Scientist: How does an antibody grip helices where acidic and basic side chains crowd around small hydrophobic patches? That is the problem at this site on a MarR family protein from Alphaproteobacteria.

The target: MSLISHWNTRMDAARAGTEFVDIRPADMRVFGNLRGRSVRLSAIHKEMSFSRQAAQQAVDRLVKHGMLEVTLDPNSKRDKLVSITEKGHRWRSIAADQIRQIETEIADVIGDDAKEELRSALTSLLQATQK

The starting Fv: VH: QVQLQQSGADLVRPGASVKLSCTASGFDIISYSMHWVKQRPEQGLEWIGRIVAFYGAIKYAPKFQDKATLTADTSSNTAYLQLSSLTSEDTAVYYCGRGPLPDSWGQGTTLTVSS VL: DIVMTQSQKLMSTSVGDRVSITCKASQIVDSRVAWYQQKPGQSPKPLIYLASFRYTGVPDRFTGSGSGTDFTLTINNVQSDDLADYFCLQYRTTPFTFGAGTKLELK

A model of the two together, with the target as the first chain:
């Protein structure tokens, strides 16, 4: 099992017994990539490398679960804005807590200094890919 | 179906050590944090610690740092709590739970430390 | 360590009453509080997470409230089935810490 696969399972585990338990892991990836923003429906698939149809289906399921809401873009009758609901923000709080716990676990293994060096190195690498 | 099956009740002498087990079915413990909780008669619950078997991350509550040892055997899907230098204060029911916030609990193991 | 204080160890009530069980944290825990119910001879059962949200299957007469350091579990229309011990838990920071518990009994 890879680190990424393990951490994905750990994030899935945080939904157990909560109002979020029945949301598909793939749909939660779409939700997470919104990063708390309101975005145009047409832009979501670019950020996720999803087909337009797959992005639409994920958004529809998230709306059905009460995580997202869709409204008309005030500047376009053909485009829609996807926004995070109060329920969606509750999940973001739970997810943040789980991420913080995972960071603590990493520090328990490699130490606080090495964990901060890892975080800094990954941040620098990500910044290099954006320009 | 998630289930945590704990080892049976145990009666031990002061000064001994004991190793309590918690076997999971319906999920692989390597993929989760596993937590242990102590409950004494007529008292509250005390978090002992958790283990993340995937990379061996172990956290103990300070009270249990020198008392408890958490281990896991992923091949048998079993988490263990070892308690050392037993005293009457260790007489309690011990629960295991699947993390991150225990939502699935074992049935508990009653440990009695008696001369 | 964050100390969770349940000031009432025992509360007497009658069927149909409204009961409030309090829990105070020694420092801010950002609503990272859970509530558990335990009946004699049973494992704890989760009721509330994130201070105010019920786990699936928990009756809506159980409500959680509070933020920061002061938290309350309210049981409306108490039933005989609600006679149990109730514990708060903070999970903002390890070590996770429980309150000492509040026993709810009739009369």
């Amino acid at each position: 099992m890879s680190l990424i696969s393990h951490w994905n399972t750990r994030m899935d585990a945080a939904r157990a017994g909560t109002e979020f338990v029945d949301i598909r892991p793939a749909d939660m990836r779409v939700f997470g990539n919104l990063r708390g923003r309101s975005v145009r429906l047409s832009a979501i698939h670019k950020e996720m490398s999803f087909s337009r149809q797959a992005a639409q289906q994920a958004v529809d399921r998230l709306v059905k679960h009460g995580m997202l809401e869709v409204t008309l873009d005030p500047n376009s009758k053909r485009d829609k804005l996807v926004s995070i609901t109060e329920k969606g923000h509750r999940w973001r709080s739970i997810a943040a807590d789980q991420i913080r716990q995972i960071e603590t676990e990493i520090a328990d293994v490699i130490g606080d200094d090495a964990k901060e060096e890892l975080r800094s190195a990954l941040t620098s690498l990500l910044q290099a890919t954006q320009k | 179906q998630v289930q945590l099956q704990q080892s049976g009740a145990d009666l031990v002498r002061p000064g001994a050590s004991v190793k309590l087990s918690c076997t999971a079915s319906g999920f692989d413990i390597i993929s989760y944090s596993m937590h242990w909780v102590k409950q004494r008669p007529e008292q509250g619950l005390e978090w002992i610690g958790r283990i993340v078997a995937f990379y061996g991350a172990i956290k103990y509550a300070p009270k249990f740092q020198d008392k408890a040892t958490l281990t896991a055997d992923t091949s048998s899907n079993t988490a263990y709590l070892q308690l050392s230098s037993l005293t009457s204060e260790d007489t309690a029911v011990y629960y295991c739970g699947r993390g991150p916030l225990p939502d699935s609990w074992g049935q508990g193991t009653t440990l009695t430390v008696s001369s | 360590d964050i100390v969770m204080t349940q000031s009432q160890k025992l509360m007497s009530t009658s069927v149909g009453d409204r009961v409030s069980i309090t829990c105070k944290a020694s420092q801010i825990v950002d609503s990272r509080v859970a509530w558990y119910q335990q009946k004699p001879g049973q494992s704890p059962k989760p009721l509330i997470y994130l201070a105010s949200f019920r786990y699936t299957g928990v009756p809506d007469r159980f409500t959680g409230s509070g933020s920061g350091t002061d938290f309350t579990l309210t049981i409306n229309n108490v039933q005989s089935d609600d006679l149990a011990d109730y514990f708060c838990l903070q999970y903002r920071t390890t070590p996770f810490t429980f309150g000492a518990g509040t026993k709810l009994e009739l009369k």

Colleague: All structures and binding effects here are computed predictions, with nothing measured at the bench. H: and L: mark the antibody's heavy and light chains, target residues have no prefix, and numbering is sequential along each chain.

Scientist: What does the first trial, H:L101->P with L:F96->Y, give?

Colleague: A design superior by the score, so both replacements stay. In CDR-H3, position H:101 makes no stable contact before or after, while in CDR-L3 either ring only grazes Q101. Neighbouring H:P100 shifts from Q98 to Q101, and H:Y55 moves its hydrogen bond from E105 to W7. Loop reshaping may be responsible, but neither replacement can be credited alone.

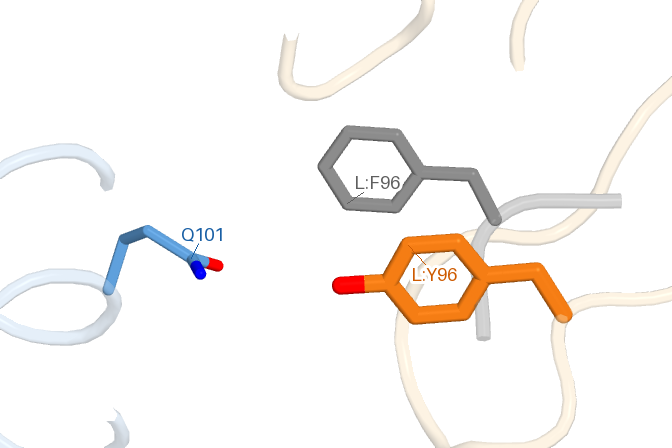
L:F96->Y near Q101, with the old side chain gray, the new one orange and target residues blue. Throughout, dashed lines are the polar contacts of just the one model drawn; the discussion ignores those that don't recur across predictions.

Scientist: And H:P100->Y, in CDR-H3?

Colleague: It is superior by the score and carries forward. Proline rests against Q101; tyrosine keeps that contact and reaches E105, adding packing and a hydrogen bond, which plausibly explains the gain. H:Y55 also returns to E105, although H:K59 loses its salt bridge to D108.

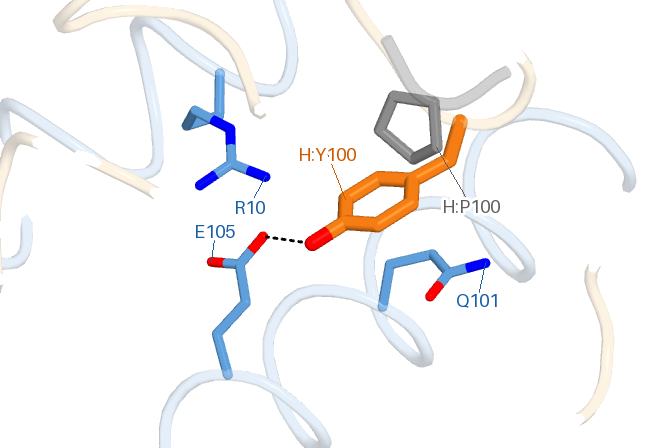
H:P100->Y with target residues R10, Q101 and E105.

Scientist: What about H:Y32->D in CDR-H1?

Colleague: By the score, that is inferior to the best design so far. The ring lies against A13, whereas aspartate only brushes H6, R10 and A13. A short, charged side chain probably covers alanine's methyl group poorly.

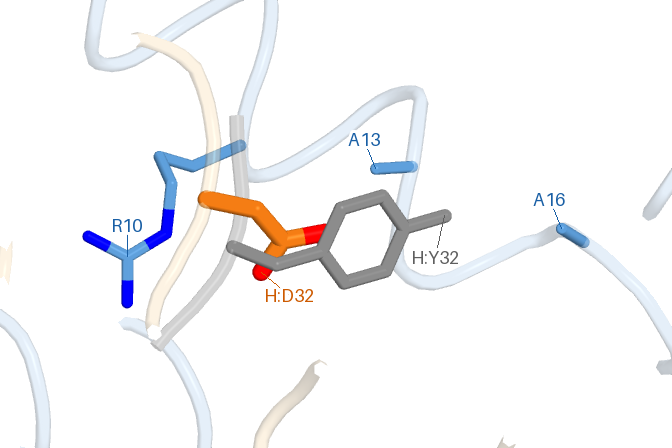
H:Y32->D beside R10, A13 and A16.

Scientist: How do H:Y55->N and H:A57->R fare together in CDR-H2?

Colleague: They are far inferior by the score. Both original residues sit against E105, with tyrosine also hydrogen bonding to it and touching L3. The variant cannot be placed reliably, so there are no new contacts to explain the loss.

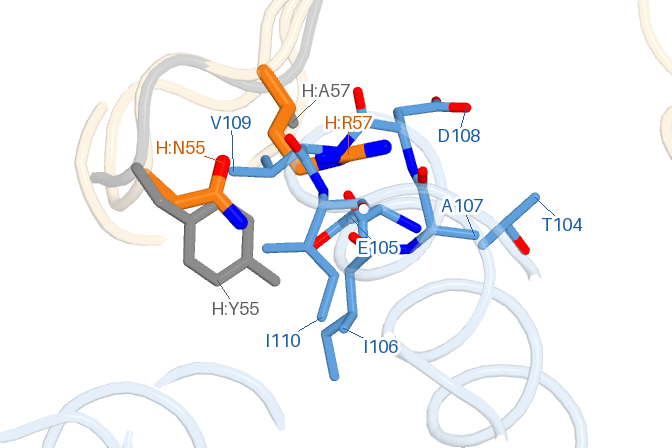
H:Y55->N and H:A57->R, overlaid on the earlier design's pose, with target residues T104 through I110.

Scientist: And H:V52->E in the same loop?

Colleague: Far inferior by the score. Valine nestles against E105; glutamate does too, but brings two negative charges together. Repulsion likely unsettles the loop, since H:Y55 loses its hydrogen bond to E105 and H:A57 its packing there.

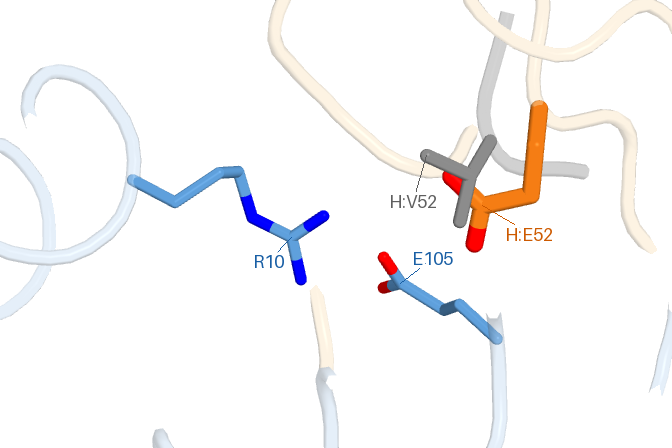
H:V52->E with R10 and E105.

Scientist: What comes of H:A57->S with H:Y100->I?

Colleague: The pair is inferior by the score. Serine gives up alanine's contact with E105 and merely skims V109. Isoleucine lies along T104, E105 and D108, without tyrosine's Q101 packing or E105 hydrogen bond. Leaving Q101 may matter, though this trial cannot separate the replacements.

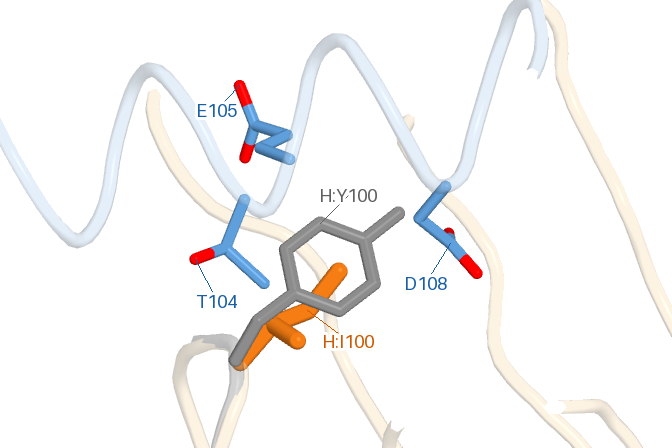
H:Y100->I near T104, E105 and D108, with the old binder overlaid on the new pose.

Scientist: How about H:Y55->E with L:Y91->H?

Colleague: This trial is inferior by the score too. Glutamate gains hydrogen bonds to H6 and W7 and a salt bridge to R10, but puts a negative charge beside E105, tyrosine's former partner. H:Y100 also lets go of E105. In CDR-L3, histidine loses the backbone hydrogen bond between L:Y91 and Q101. The new polar contacts apparently cannot cover these costs.

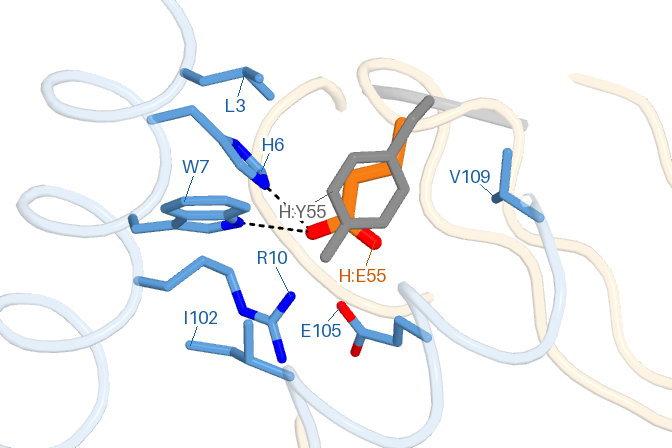
H:Y55->E among H6, W7, R10 and E105.

Scientist: What happens with H:Y100->L and L:R32->Q?

Colleague: The result is superior by the score and becomes the best design so far. Leucine gives up E105 but stays against Q101, adding a backbone hydrogen bond to it. In CDR-L1, arginine forms a salt bridge with D97 while sitting close to positive R100. Glutamine hydrogen bonds to D97 and rests on R100. Relief of repulsion is plausible, but either replacement could supply the gain.

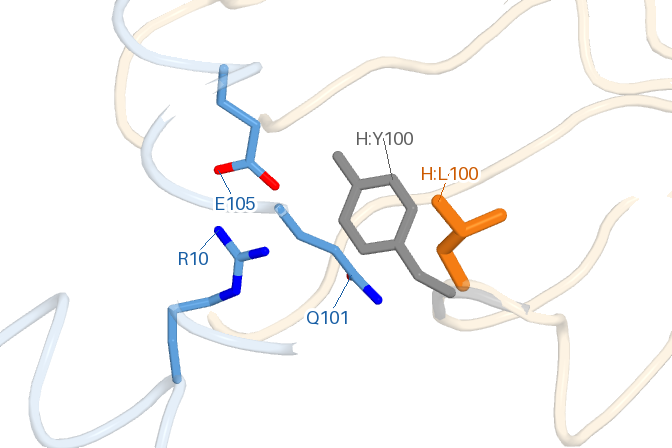
H:Y100->L with R10, Q101 and E105.

Scientist: And H:A57->G on that design?

Colleague: It is level by the score, so alanine stays. Glycine loses the packing against E105 and only grazes V109, while H:K59 slips off D108. That methyl group seems to contribute little.

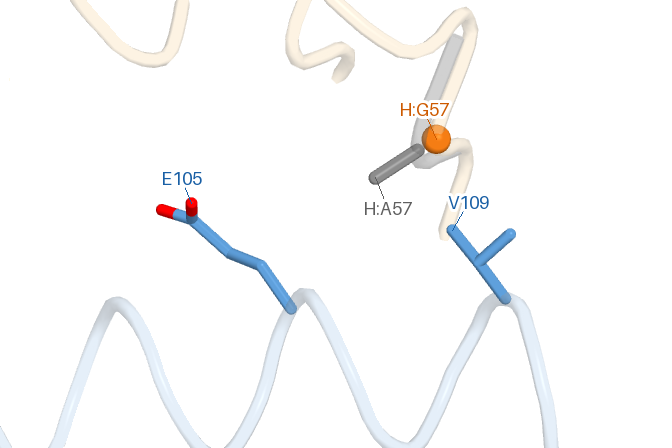
H:A57->G near E105 and V109.

Scientist: What do H:S31->V and H:R50->T do?

Colleague: They leave the score about unchanged and are not kept. In CDR-H1, valine turns serine's glancing contacts into packing on T9 and a backbone hydrogen bond to R10. In CDR-H2, threonine loses arginine's salt bridge to D108, and H:Y55 no longer hydrogen bonds to E105. Gains and losses may cancel, or each may be small.

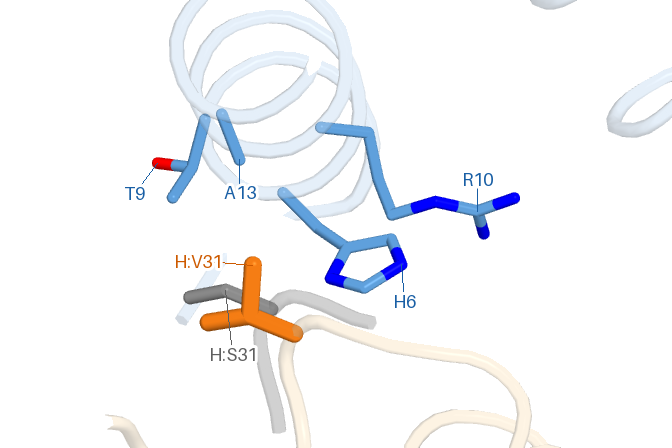
H:S31->V beside H6, T9, R10 and A13.

Scientist: How does H:V52->N fare with L:Q32->D?

Colleague: By the score, it is far inferior. Asparagine trades valine's packing for a hydrogen bond to E105, while H:Y55 loses its own bond there and H:A57 its packing. Aspartate forms a salt bridge with R100 but faces negative D97, which glutamine hydrogen bonds to. That mirrors arginine's conflict, though either replacement could be at fault.

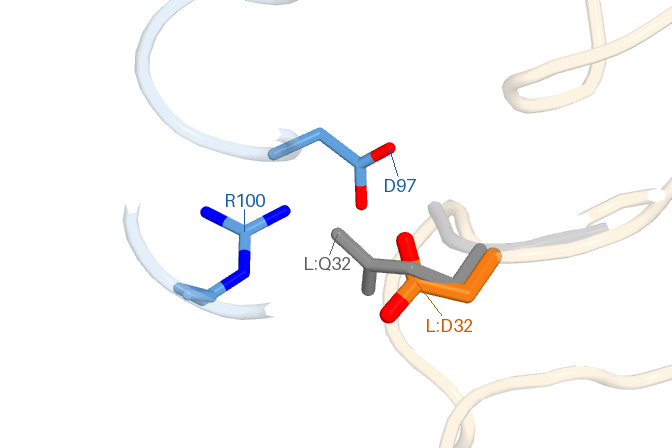
L:Q32->D with D97 and R100.

Scientist: And L:F53->Y with L:Y91->A?

Colleague: About equal by the score; neither carries forward. In CDR-L2, both rings cover R90, S93 and I94, so the hydroxyl adds no evident contact. Alanine loses the backbone hydrogen bond that L:Y91 now makes to R100, seemingly at little cost.

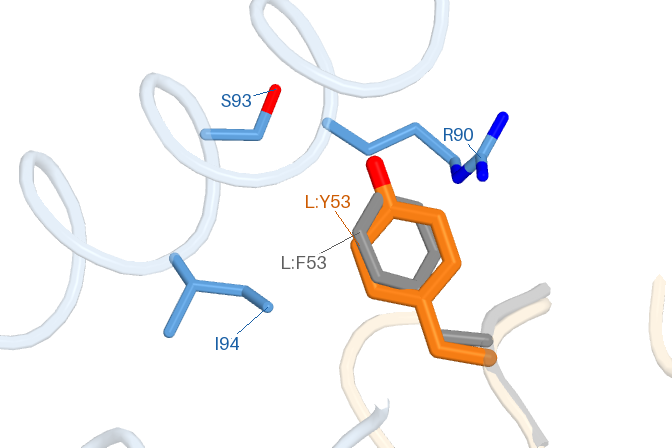
L:F53->Y against R90, S93 and I94.

Scientist: What about H:L100->M with L:F53->I?

Colleague: The score hardly moves, and the best design so far stands. Methionine keeps the backbone hydrogen bond to Q101 without leucine's packing. Isoleucine retains I94 but not the ring's contacts with R90 and S93. Both positions appear to tolerate another hydrophobic shape.

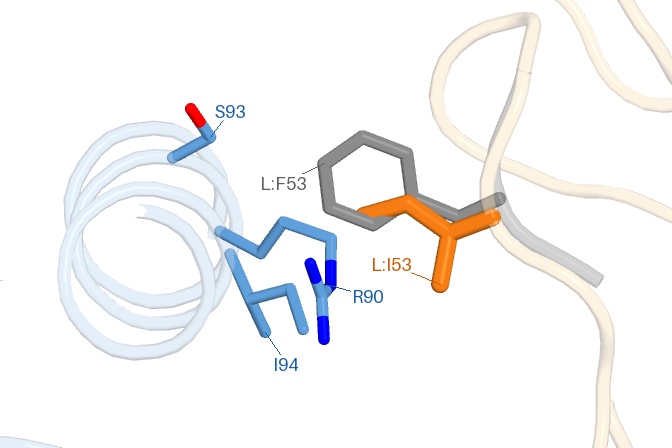
L:F53->I with R90, S93 and I94.

Scientist: And H:Y55->L with H:D103->N?

Colleague: They are comparable by the score and are not adopted. Leucine loses tyrosine's packing on H6 and E105 and its hydrogen bond, only brushing L3, W7, E105 and V109. In CDR-H3, aspartate and asparagine alike scarcely reach A16. The tyrosine's hydrogen bond therefore looks dispensable.

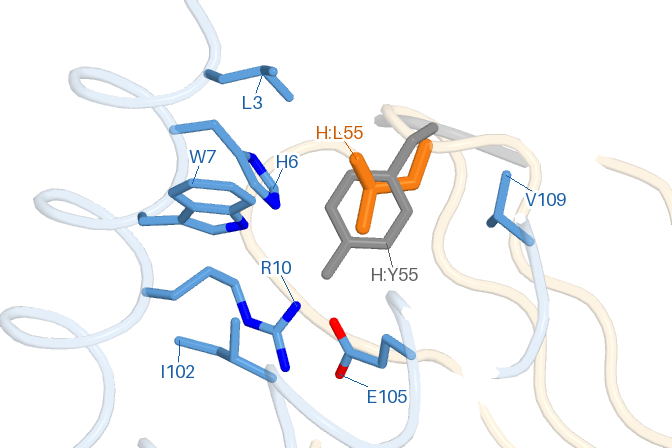
H:Y55->L among L3, H6, W7, E105 and V109.

Scientist: Which design is best overall?

Colleague: The one carrying H:P100->L, H:L101->P, L:R32->Q and L:F96->Y. It is far superior to the start by the score, with a confidently predicted interface.

Its sequence: VH: QVQLQQSGADLVRPGASVKLSCTASGFDIISYSMHWVKQRPEQGLEWIGRIVAFYGAIKYAPKFQDKATLTADTSSNTAYLQLSSLTSEDTAVYYCGRGLPPDSWGQGTTLTVSS VL: DIVMTQSQKLMSTSVGDRVSITCKASQIVDSQVAWYQQKPGQSPKPLIYLASFRYTGVPDRFTGSGSGTDFTLTINNVQSDDLADYFCLQYRTTPYTFGAGTKLELK

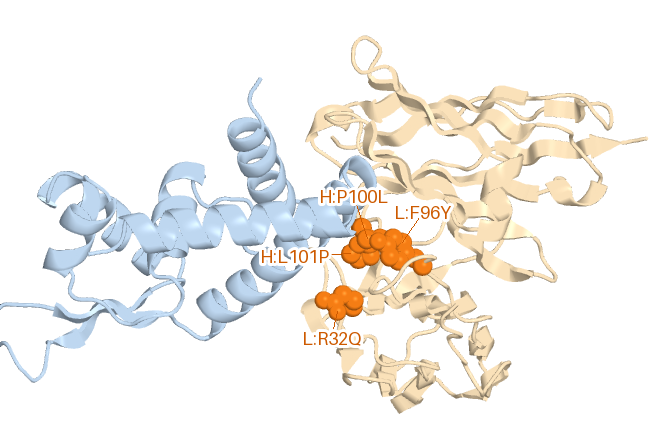
The whole final complex, target pale blue and binder pale orange, with side chains that differ from the start as orange spheres.

Scientist: So what does this target want from a binder?

Colleague: The predictions favor uncharged packing around E105, supplied by H:V52, H:Y55 and H:A57, with some freedom at the latter two. They favor a ring at H:32 over A13, and leucine or methionine at H:100 with a backbone hydrogen bond to Q101. Between D97 and R100, neutral, polar glutamine seems to suit L:32, although that evidence comes from paired replacements.

Around this centre, H:F54 covers M1, L3 and H6, H:R50 pairs with D108, and L:Y49, L:L50 and L:F53 give I94 hydrophobic partners. The predictions argue against acids beside E105, polar substitutes for H:V52, and salt bridges that bring a like charge close as well.